Shaping a minibinder against a putative acetyltransferase

The starting design is a helical minibinder of 66 residues, modelled with its second and third helices and a loop resting against a putative acetyltransferase from Gammaproteobacteria.

Target sequence: MSPIREAVKSDLNGIVETSRSLGYPMREITDVENDLAELIRSERDRLWVFTVDAAVVGWLHAYVSIRAASTAFVEICGLAVHPEHQRQGIGSALASHASDWSAEKGLKLRVRCSSVREDTHELYRKQGFSTVKTQLVFDKNL

Starting binder: SKEYLKKAKKIAKEILKEGKGVPLYESFYELVMKELEKNGVKLTEKQVSKVYLMLLKMYNEWKAKN

Computed backbone of the complex, before any changes:
Amino acid sequence: MSPIREAVKSDLNGIVETSRSLGYPMREITDVENDLAELIRSERDRLWVFTVDAAVVGWLHAYVSIRAASTAFVEICGLAVHPEHQRQGIGSALASHASDWSAEKGLKLRVRCSSVREDTHELYRKQGFSTVKTQLVFDKNL
Amino acid sequence: SKEYLKKAKKIAKEILKEGKGVPLYESFYELVMKELEKNGVKLTEKQVSKVYLMLLKMYNEWKAKN
């Protein structure tokens, strides 16, 4: 038995609670539930949870980014570990699991994170990531 | 107590000394867990998570040197 598995719909509350404990914005629960169902159905997305005694204490979301002009890659777009379980290697375990998934697909693995989060940068450097570029993110409200 | 961690660590060290059949962490993890089961070791879910994290640290350290 592995403590890391793909998320199921019944993990909704555990994922939400882990995210809230880290200061993620409050969202309408039905919107979160619908998004989770979409992620679970998606062939290109994987949402993994780390469990302790059936409780979700961490999660990671990754997807296959298919590009029109360049080689596809797997992107980590979310990683959270409950504060009471931090510094025990759970974040590294989730990232390692995504690395194995990416390697089995023959794709490189990418993550984007805020340029000011030095603790997050160090986690990824220890996992073998290297900085390749910095980008600006633009939103257009419609 | 922590006897299950010592047993898992011993098995893990033997597998890593040979360095065969461990191209991915999950392959290594499954080999160790199979050997624990063969030796009659039953783990609770909490113990499974502790073994998983310990073995991952060991595997990553081994891979960085090999």
């Amino acid at each position: 038995m592995s403590p890391i598995r793909e998320a199921v719909k019944s993990d909704l509350n555990g994922i939400v609670e882990t995210s809230r404990s880290l200061g993620y914005p409050m969202r309408e629960i039905t919107d979160v539930e619908n998004d989770l169902a979409e992620l679970i159905r998606s062939e290109r997305d994987r949402l993994w949870v780390f469990t302790v005694d059936a409780a979700v204490v961490g999660w990671l979301h990754a997807y296959v980014s298919i590009r029109a002009a360049s080689t596809a890659f797997v992107e980590i777009c979310g990683l959270a570990v409950h504060p009471e379980h931090q510094r025990q290697g759970i974040g590294s375990a989730l990232a390692s699991h995504a690395s194995d998934w990416s390697a089995e697909k023959g794709l490189k693995l990418r993550v984007r994170c805020s340029s000011v989060r030095e603790d997050t940068h160090e986690l990824y450097r220890k996992q073998g990531f290297s900085t390749v570029k910095t980008q600006l993110v633009f939103d257009k409200n419609l | 107590s922590k006897e299950y961690l010592k047993k898992a660590k011993k098995i893990a060290k033997e597998i890593l000394k040979e360095g065969k059949g461990v191209p991915l962490y999950e392959s290594f993890y499954e080999l160790v867990m199979k050997e624990l089961e063969k030796n009659g070791v039953k783990l609770t879910e909490k113990q499974v998570s502790k073994v998983y994290l310990m073995l991952l640290k060991m595997y990553n350290e081994w891979k960085a040197k090999n």

Binder helix 3 lays Y52, L53 and L56 across the target surface around P3, F50, I90 and A93, while the loop and the start of helix 2 meet target H97, D100 and E104. However believable they seem, all structures and binding effects here are computed, not measured.

Binder E26, in helix 2, hydrogen-bonds to target H97, and N60, in helix 3, grazes target Q127. What does E26N+N60Q do? It outperforms the start in silico and becomes the current lead. The backbones of N26 and Y25 now bond to target D100, and Q60 bonds to target S92. Removing a negative charge near D100 may help, though neither substitution is tested alone.

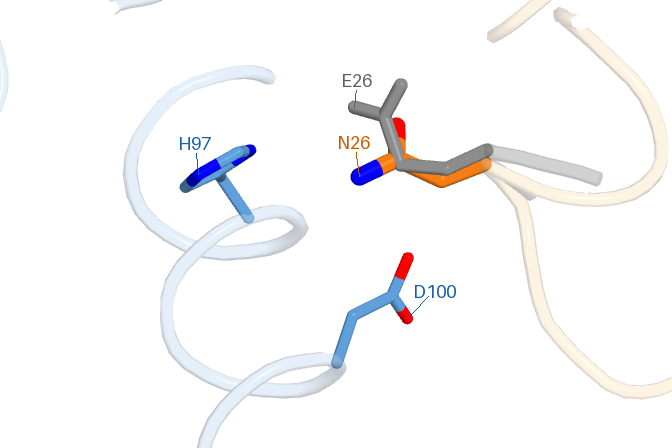
E26N beside target H97 and D100, with the old side chain gray, the new one orange and target residues blue. In every panel, a dashed line is a polar contact in that particular model; the description keeps to bonds found in a majority of the models.

Loop residue P23 has no lasting contact, while E45, in helix 3, bonds to the target's A54 backbone near the similarly charged D53. Does P23K+E45Q matter? The variant ties in silico, so the lead stays. K23 remains free, Q45 bonds to target T51 and the D53 backbone and touches V52, and N26 bonds to target H97. These added contacts bring no clear benefit.

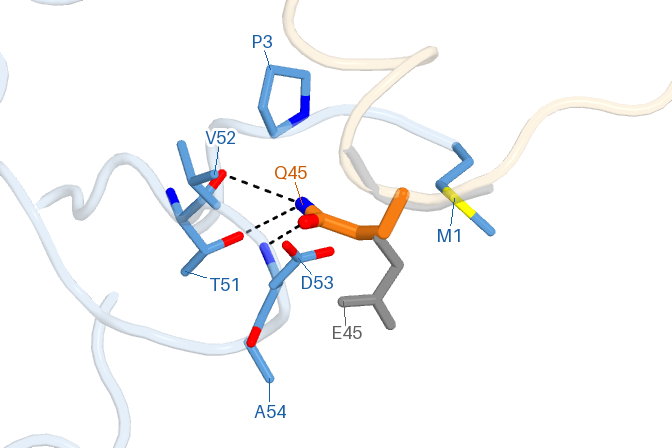
E45Q near target T51, V52, D53 and A54.

What about I11F+L56N, where I11 in helix 1 lacks stable contact and L56 rests on target A93 and S96? This pair outperforms the lead in silico and is carried forward. F11 stays off the target, whereas N56 keeps touching A93 and hydrogen-bonds to target S92 and S96. An amide plausibly suits those hydroxyls. Binder N26 also gains bonds to target H97 and D100.

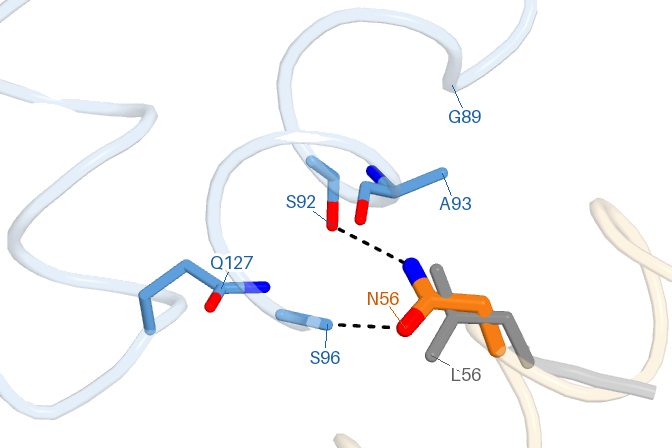
L56N with target S92, A93 and S96.

Binder L24, in the loop, leans on target D100 and E104, Y52 covers target P3, I4 and A93, and N56 bonds to the two serines. How does L24Y+Y52N+N56E fare? It underperforms badly in silico and is dropped. No reliable placement emerges, so contacts cannot be read, but losing a broad aromatic surface is one possible cause.

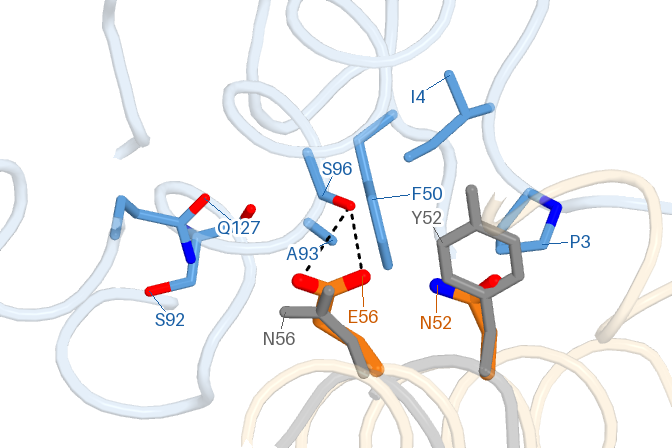
N56E and Y52N among target P3, I4, S92, A93 and S96.

With L24 against target D100 and E104, and Q60 bonding to target S96 and touching Q127, what follows from L24H+Q60Y? In silico it greatly underperforms the lead. H24 only brushes D100, Y60 keeps Q127 but loses the serine bond, and N26 loses its side-chain bonds. Histidine may fit the loop's site less well than leucine.

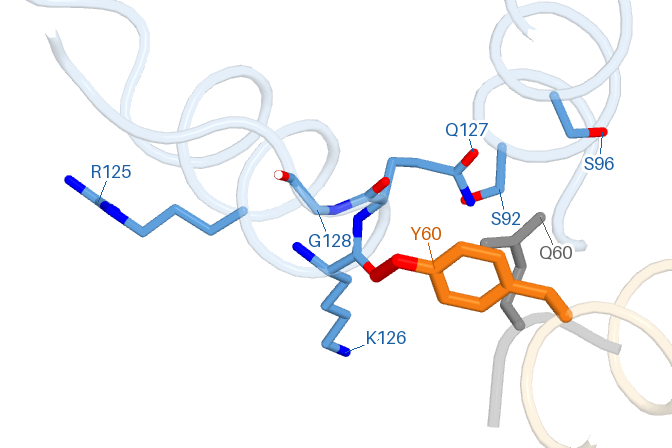
Q60Y near target S92, S96 and Q127.

Binder N26 bonds to target H97 and D100, while M33, further along helix 2, skims target M1. What happens with N26S+M33V? The two designs are level in silico, and the lead is retained. V33 makes no stable contact. S26 still holds D100 through backbone and side chain, which suggests the H97 bond is dispensable.

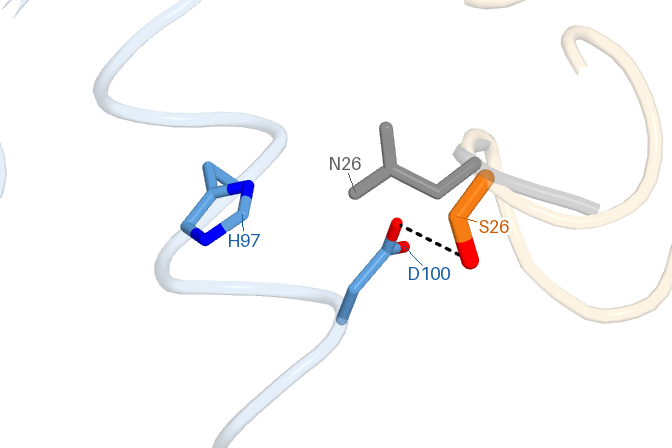
N26S beside target H97 and D100.

How does N26T+N56F compare, replacing the asparagines that bond to target H97 and D100 and to target S92 and S96? It underperforms in silico. T26 scarcely reaches its partners, Y25 loses its backbone bond to D100, and F56 lies against the serines without bonding. New packing elsewhere on helix 3 apparently cannot offset these losses.

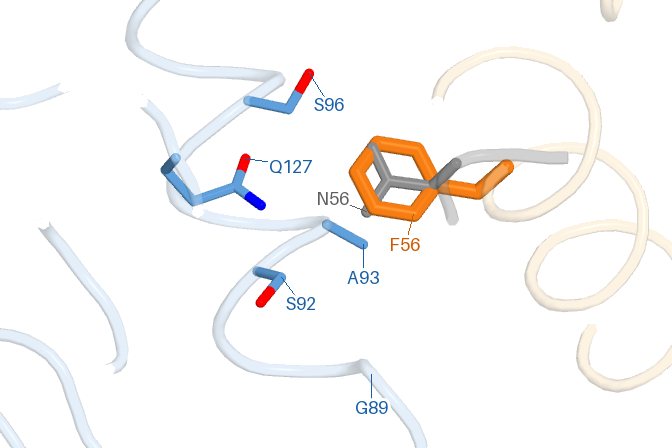
N56F with target S92, A93 and S96.

Binder L24 touches target D100 and E104, and Y25, in helix 2, rests on target S96 while its backbone bonds to D100. Does L24I+Y25F change anything? Performance in silico is about equal, so the lead stands. Contacts with E104 and S96 go, as do the side-chain bonds of N26. Yet I24 and the F25 backbone still engage D100, which may be enough.

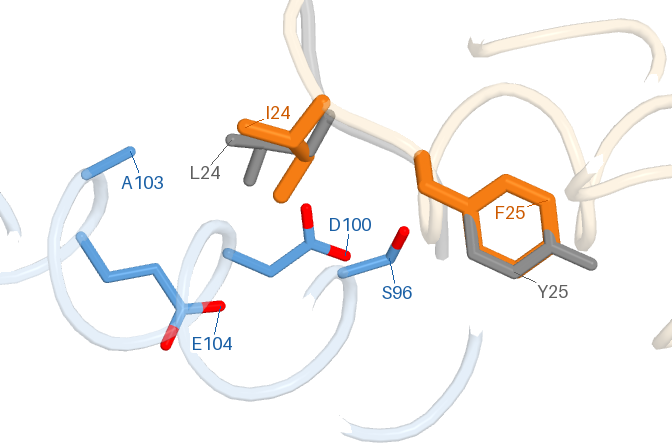
L24I and Y25F near target S96, D100 and E104.

What if N26, bonded to target H97 and D100, changes together with S49, which sits in helix 3 against target F50, giving N26S+S49D? The variant underperforms in silico. S26 keeps D100, but D49 leaves F50 and only grazes target P3, T51 and V52. Since N26S was tolerated earlier, the likelier culprit is a charge beside a nonpolar patch.

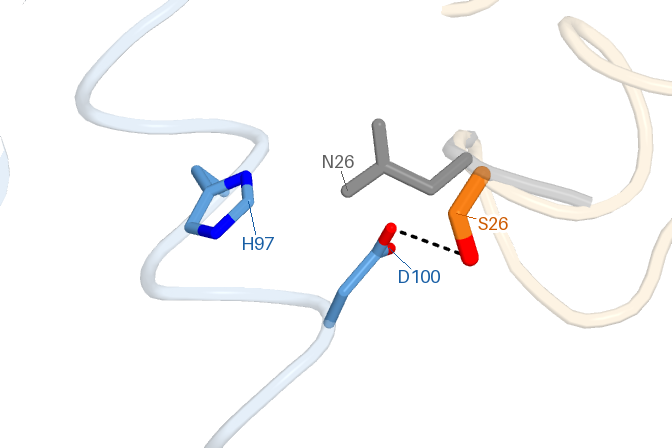
N26S with target H97 and D100.

Binder Y25 and N26 hold the target around S96, H97 and D100, and E45 lies near target D53. Where does Y25K+N26Y+E45Q land? Far behind, as it heavily underperforms in silico. K25 bonds to S96 and forms a salt bridge with D100, and Q45 touches D53, but Y26 hardly engages and L24 loses its packing. The new bridge seems a poor trade for the loop's fit.

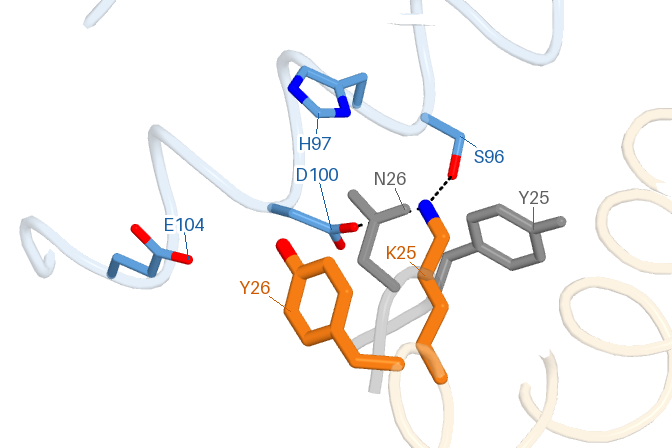
Y25K and N26Y beside target S96, H97, D100 and E104.

P23 still has no partner, and E45 still sits near target D53. What does P23K+E45Q do on a lead that now carries F11 and N56? This time it outperforms in silico and is kept. K23 stays free, Q45 rests on D53 and bonds to the target's A54 backbone, and S49 bonds to the target's T51 backbone. Relief of charge repulsion is plausible, but the earlier tie suggests that any benefit depends on the surrounding sequence.

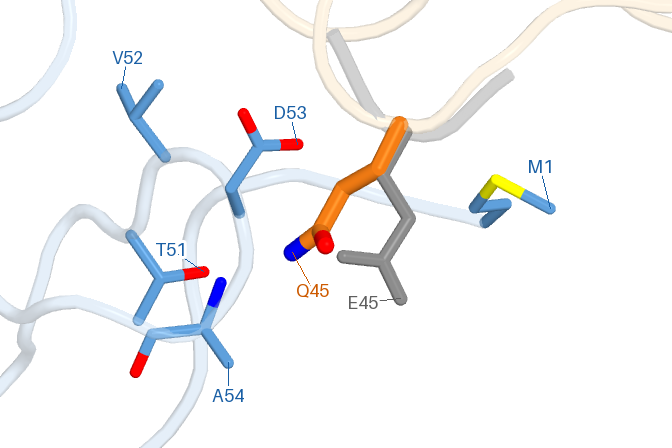
E45Q beside target T51, V52, D53 and A54.

Binder L53 nestles among target F50, Q88, G89 and I90, and L24 lies on target D100 and E104. How do methionines serve in L24M+L53M? They underperform by a wide margin in silico. Both keep the same partners, and only N56's packing on target A93 disappears, so the contacts do not explain so large a drop.

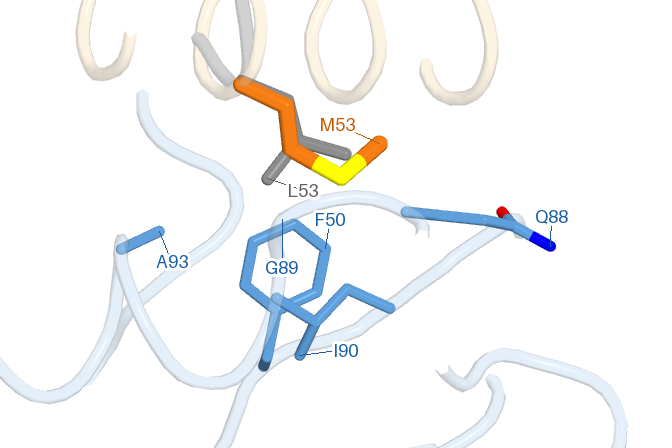
L53M among target F50, Q88, G89 and I90.

And L24I+L53S, which alters the same leucines at the target's D100 and F50 patches? This too severely underperforms in silico, leaving no trustworthy model of the complex. L24I was tolerated before, so suspicion falls on S53, probably too small and polar to fill the leucine's place.

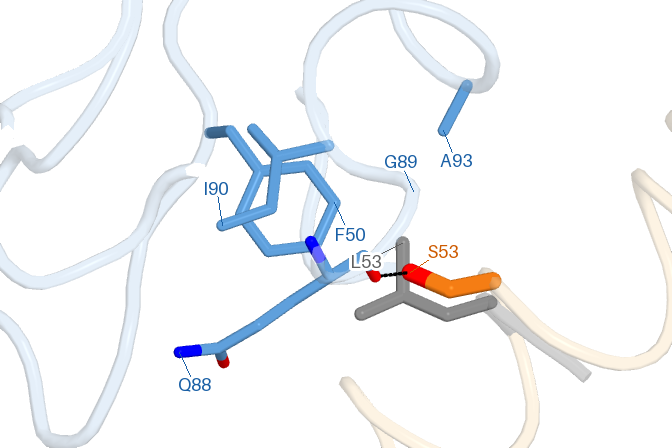
L53S among target F50, Q88, G89 and I90.

Binder L24 and Y25 contact target D100 and its neighbours, while N56 bonds to target S92 and S96. What comes of L24K+Y25N+N56K? In silico it underperforms drastically, and its position on the target is uncertain. Disturbing two contact areas at once may be responsible, but no single substitution can be blamed.

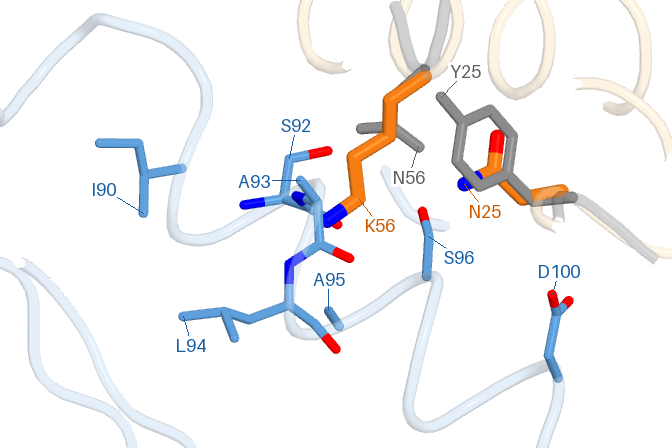
N56K and Y25N near target S92, S96 and D100, with the variant laid onto the earlier design's pose.

What is the effect of L24K+Y52V, given that L24 touches the target's acidic D100 and E104 and Y52 covers target P3, I4 and A93? The pair strongly underperforms in silico. K24 forms a salt bridge with E104, but the binder shifts, with Y25 leaving D100 for target P3 and F50. The new valine reaches only P3 and F50, suggesting that the larger ring helps seat the binder.

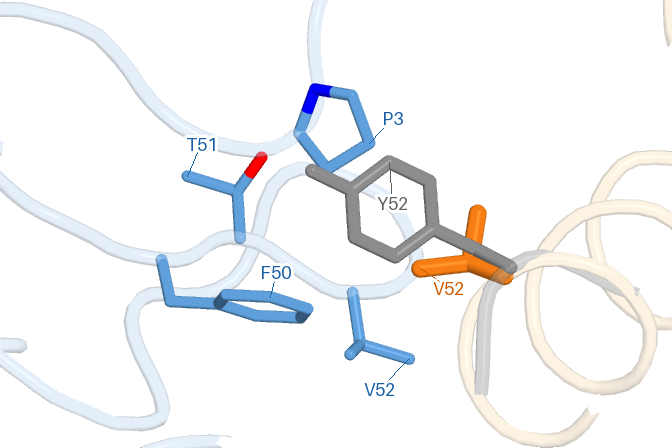
Y52V near target P3 and F50, with the old binder laid onto the new pose.

Binder N26 bonds to target H97 and D100, S49 meets target F50 and the T51 backbone, and Q60 contacts target S96 and Q127. How does N26R+S49V+Q60T perform? It outperforms in silico and becomes the current lead. R26 keeps the backbone bond to D100 and adds a salt bridge with target E104, V49 packs against target F50 and V52, and T60 makes only glancing contact. Charge pairing and nonpolar packing could both contribute, and this round cannot separate them.

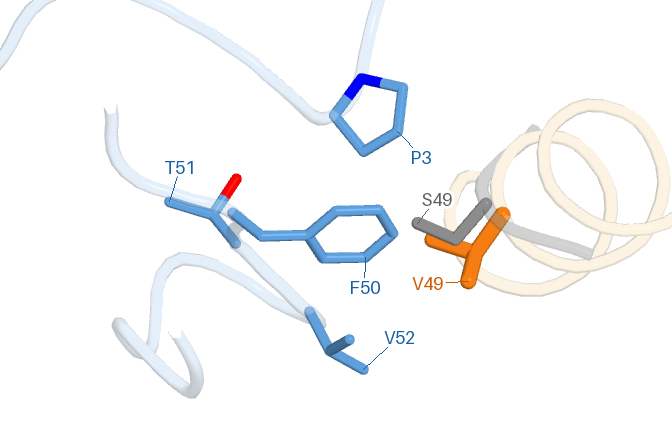
S49V beside target F50, T51 and V52.

With K23 free, R26 holding target D100 and E104, and N56 bonded to the target serines, what does K23G+R26I+N56L bring? It underperforms the new lead in silico. G23 has no partner, I26 retains only the backbone bond, and L56 packs without hydrogen bonds. The lost polar interactions are a likely cost.

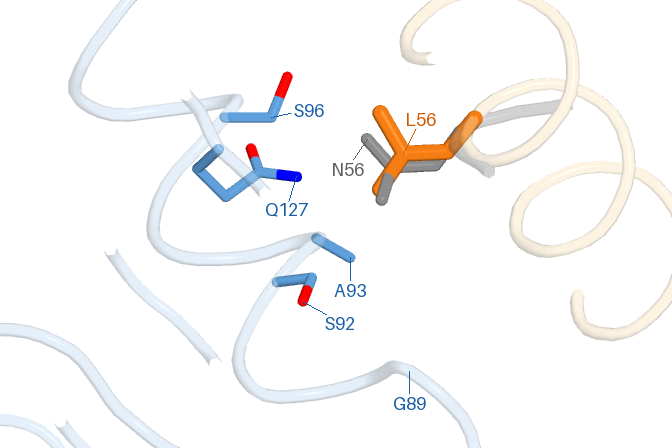
N56L with target S92, A93 and S96.

How about R26S+Y52F+N56F, which replaces the partners of target E104, of P3, I4 and A93, and of the serines? In silico it underperforms sharply. S26 loses contact, and Y25 no longer bonds to target D100. F52 trades A93 for target F50, while F56 covers the serines without bonding. Several losses probably add up, so the role of the tyrosine hydroxyl stays unresolved.

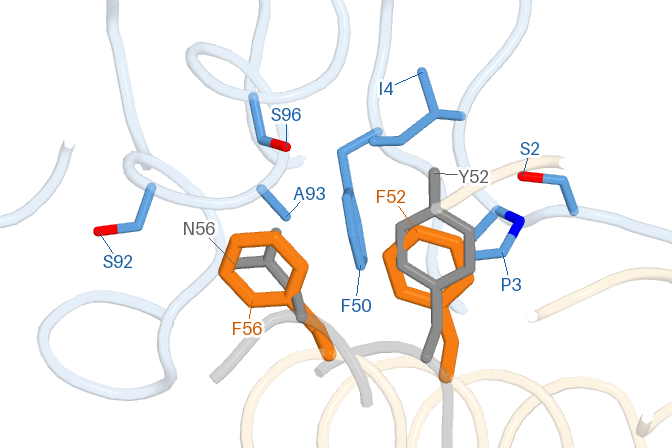
Y52F and N56F among target P3, I4, F50, S92 and S96.

Binder Q45 now only brushes target T51 and D53, while N56 still bonds to target S92 and S96. What does Q45S+N56L yield? A design that greatly underperforms in silico. S45 gains hydrogen bonds to D53, but L56 again offers the serines only packing. This supports a preference for asparagine at 56, though S45 may share the blame.

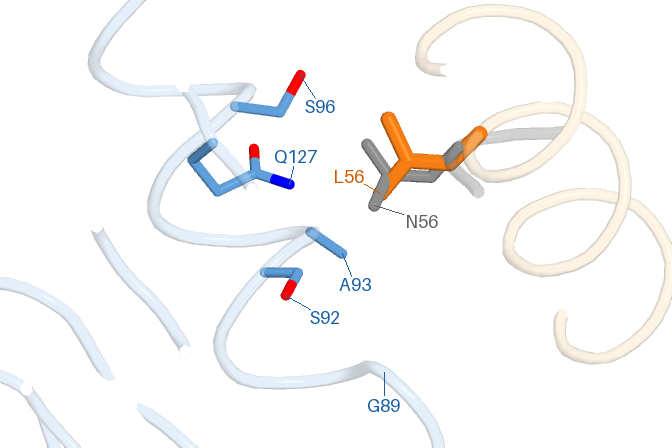
N56L beside target S92, A93 and S96.

The best design overall is the lead formed by N26R+S49V+Q60T. It carries I11F+P23K+E26R+E45Q+S49V+L56N+N60T relative to the start, which it far outperforms in silico, and its interface is predicted with confidence.

Final binder: SKEYLKKAKKFAKEILKEGKGVKLYRSFYELVMKELEKNGVKLTQKQVVKVYLMLNKMYTEWKAKN

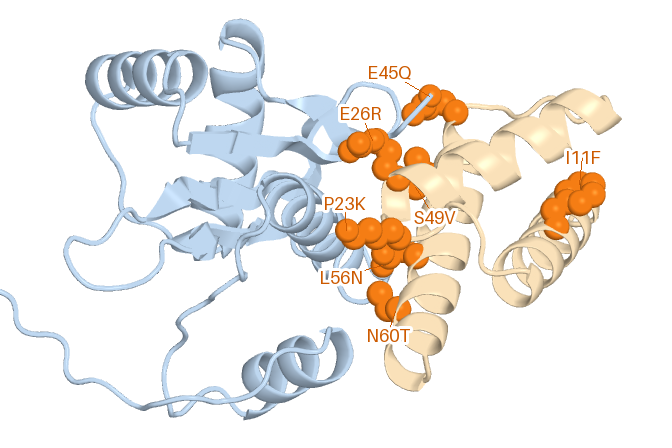
The final complex, with the target pale blue, the binder pale orange and side chains that differ from the start as orange spheres.

Against this target, the predictions favor a largely nonpolar face on binder helix 3, with valine at 49 against target F50 and V52, tyrosine at 52 over target P3, I4 and A93, and leucine at 53 between target F50 and I90. Beside it they favor asparagine at 56, bonding to target S92 and S96. At the other patch, they favor leucine or possibly isoleucine at binder 24, backbone bonds from 25 and 26 to target D100, and a polar side chain at 26, with arginine reaching target E104 in the best design. Binder Y29 and V48 at target M1, and K46 paired with target D53 beside a neutral Q45, complete the rim.

The predictions disfavor shrinking binder 52, replacing L53 even with methionine, placing an acid at 49, and putting nonpolar or charged residues at 56. They also argue against gaining a salt bridge at the expense of the loop's fit. Because every round changes several residues, each of these preferences remains an inference.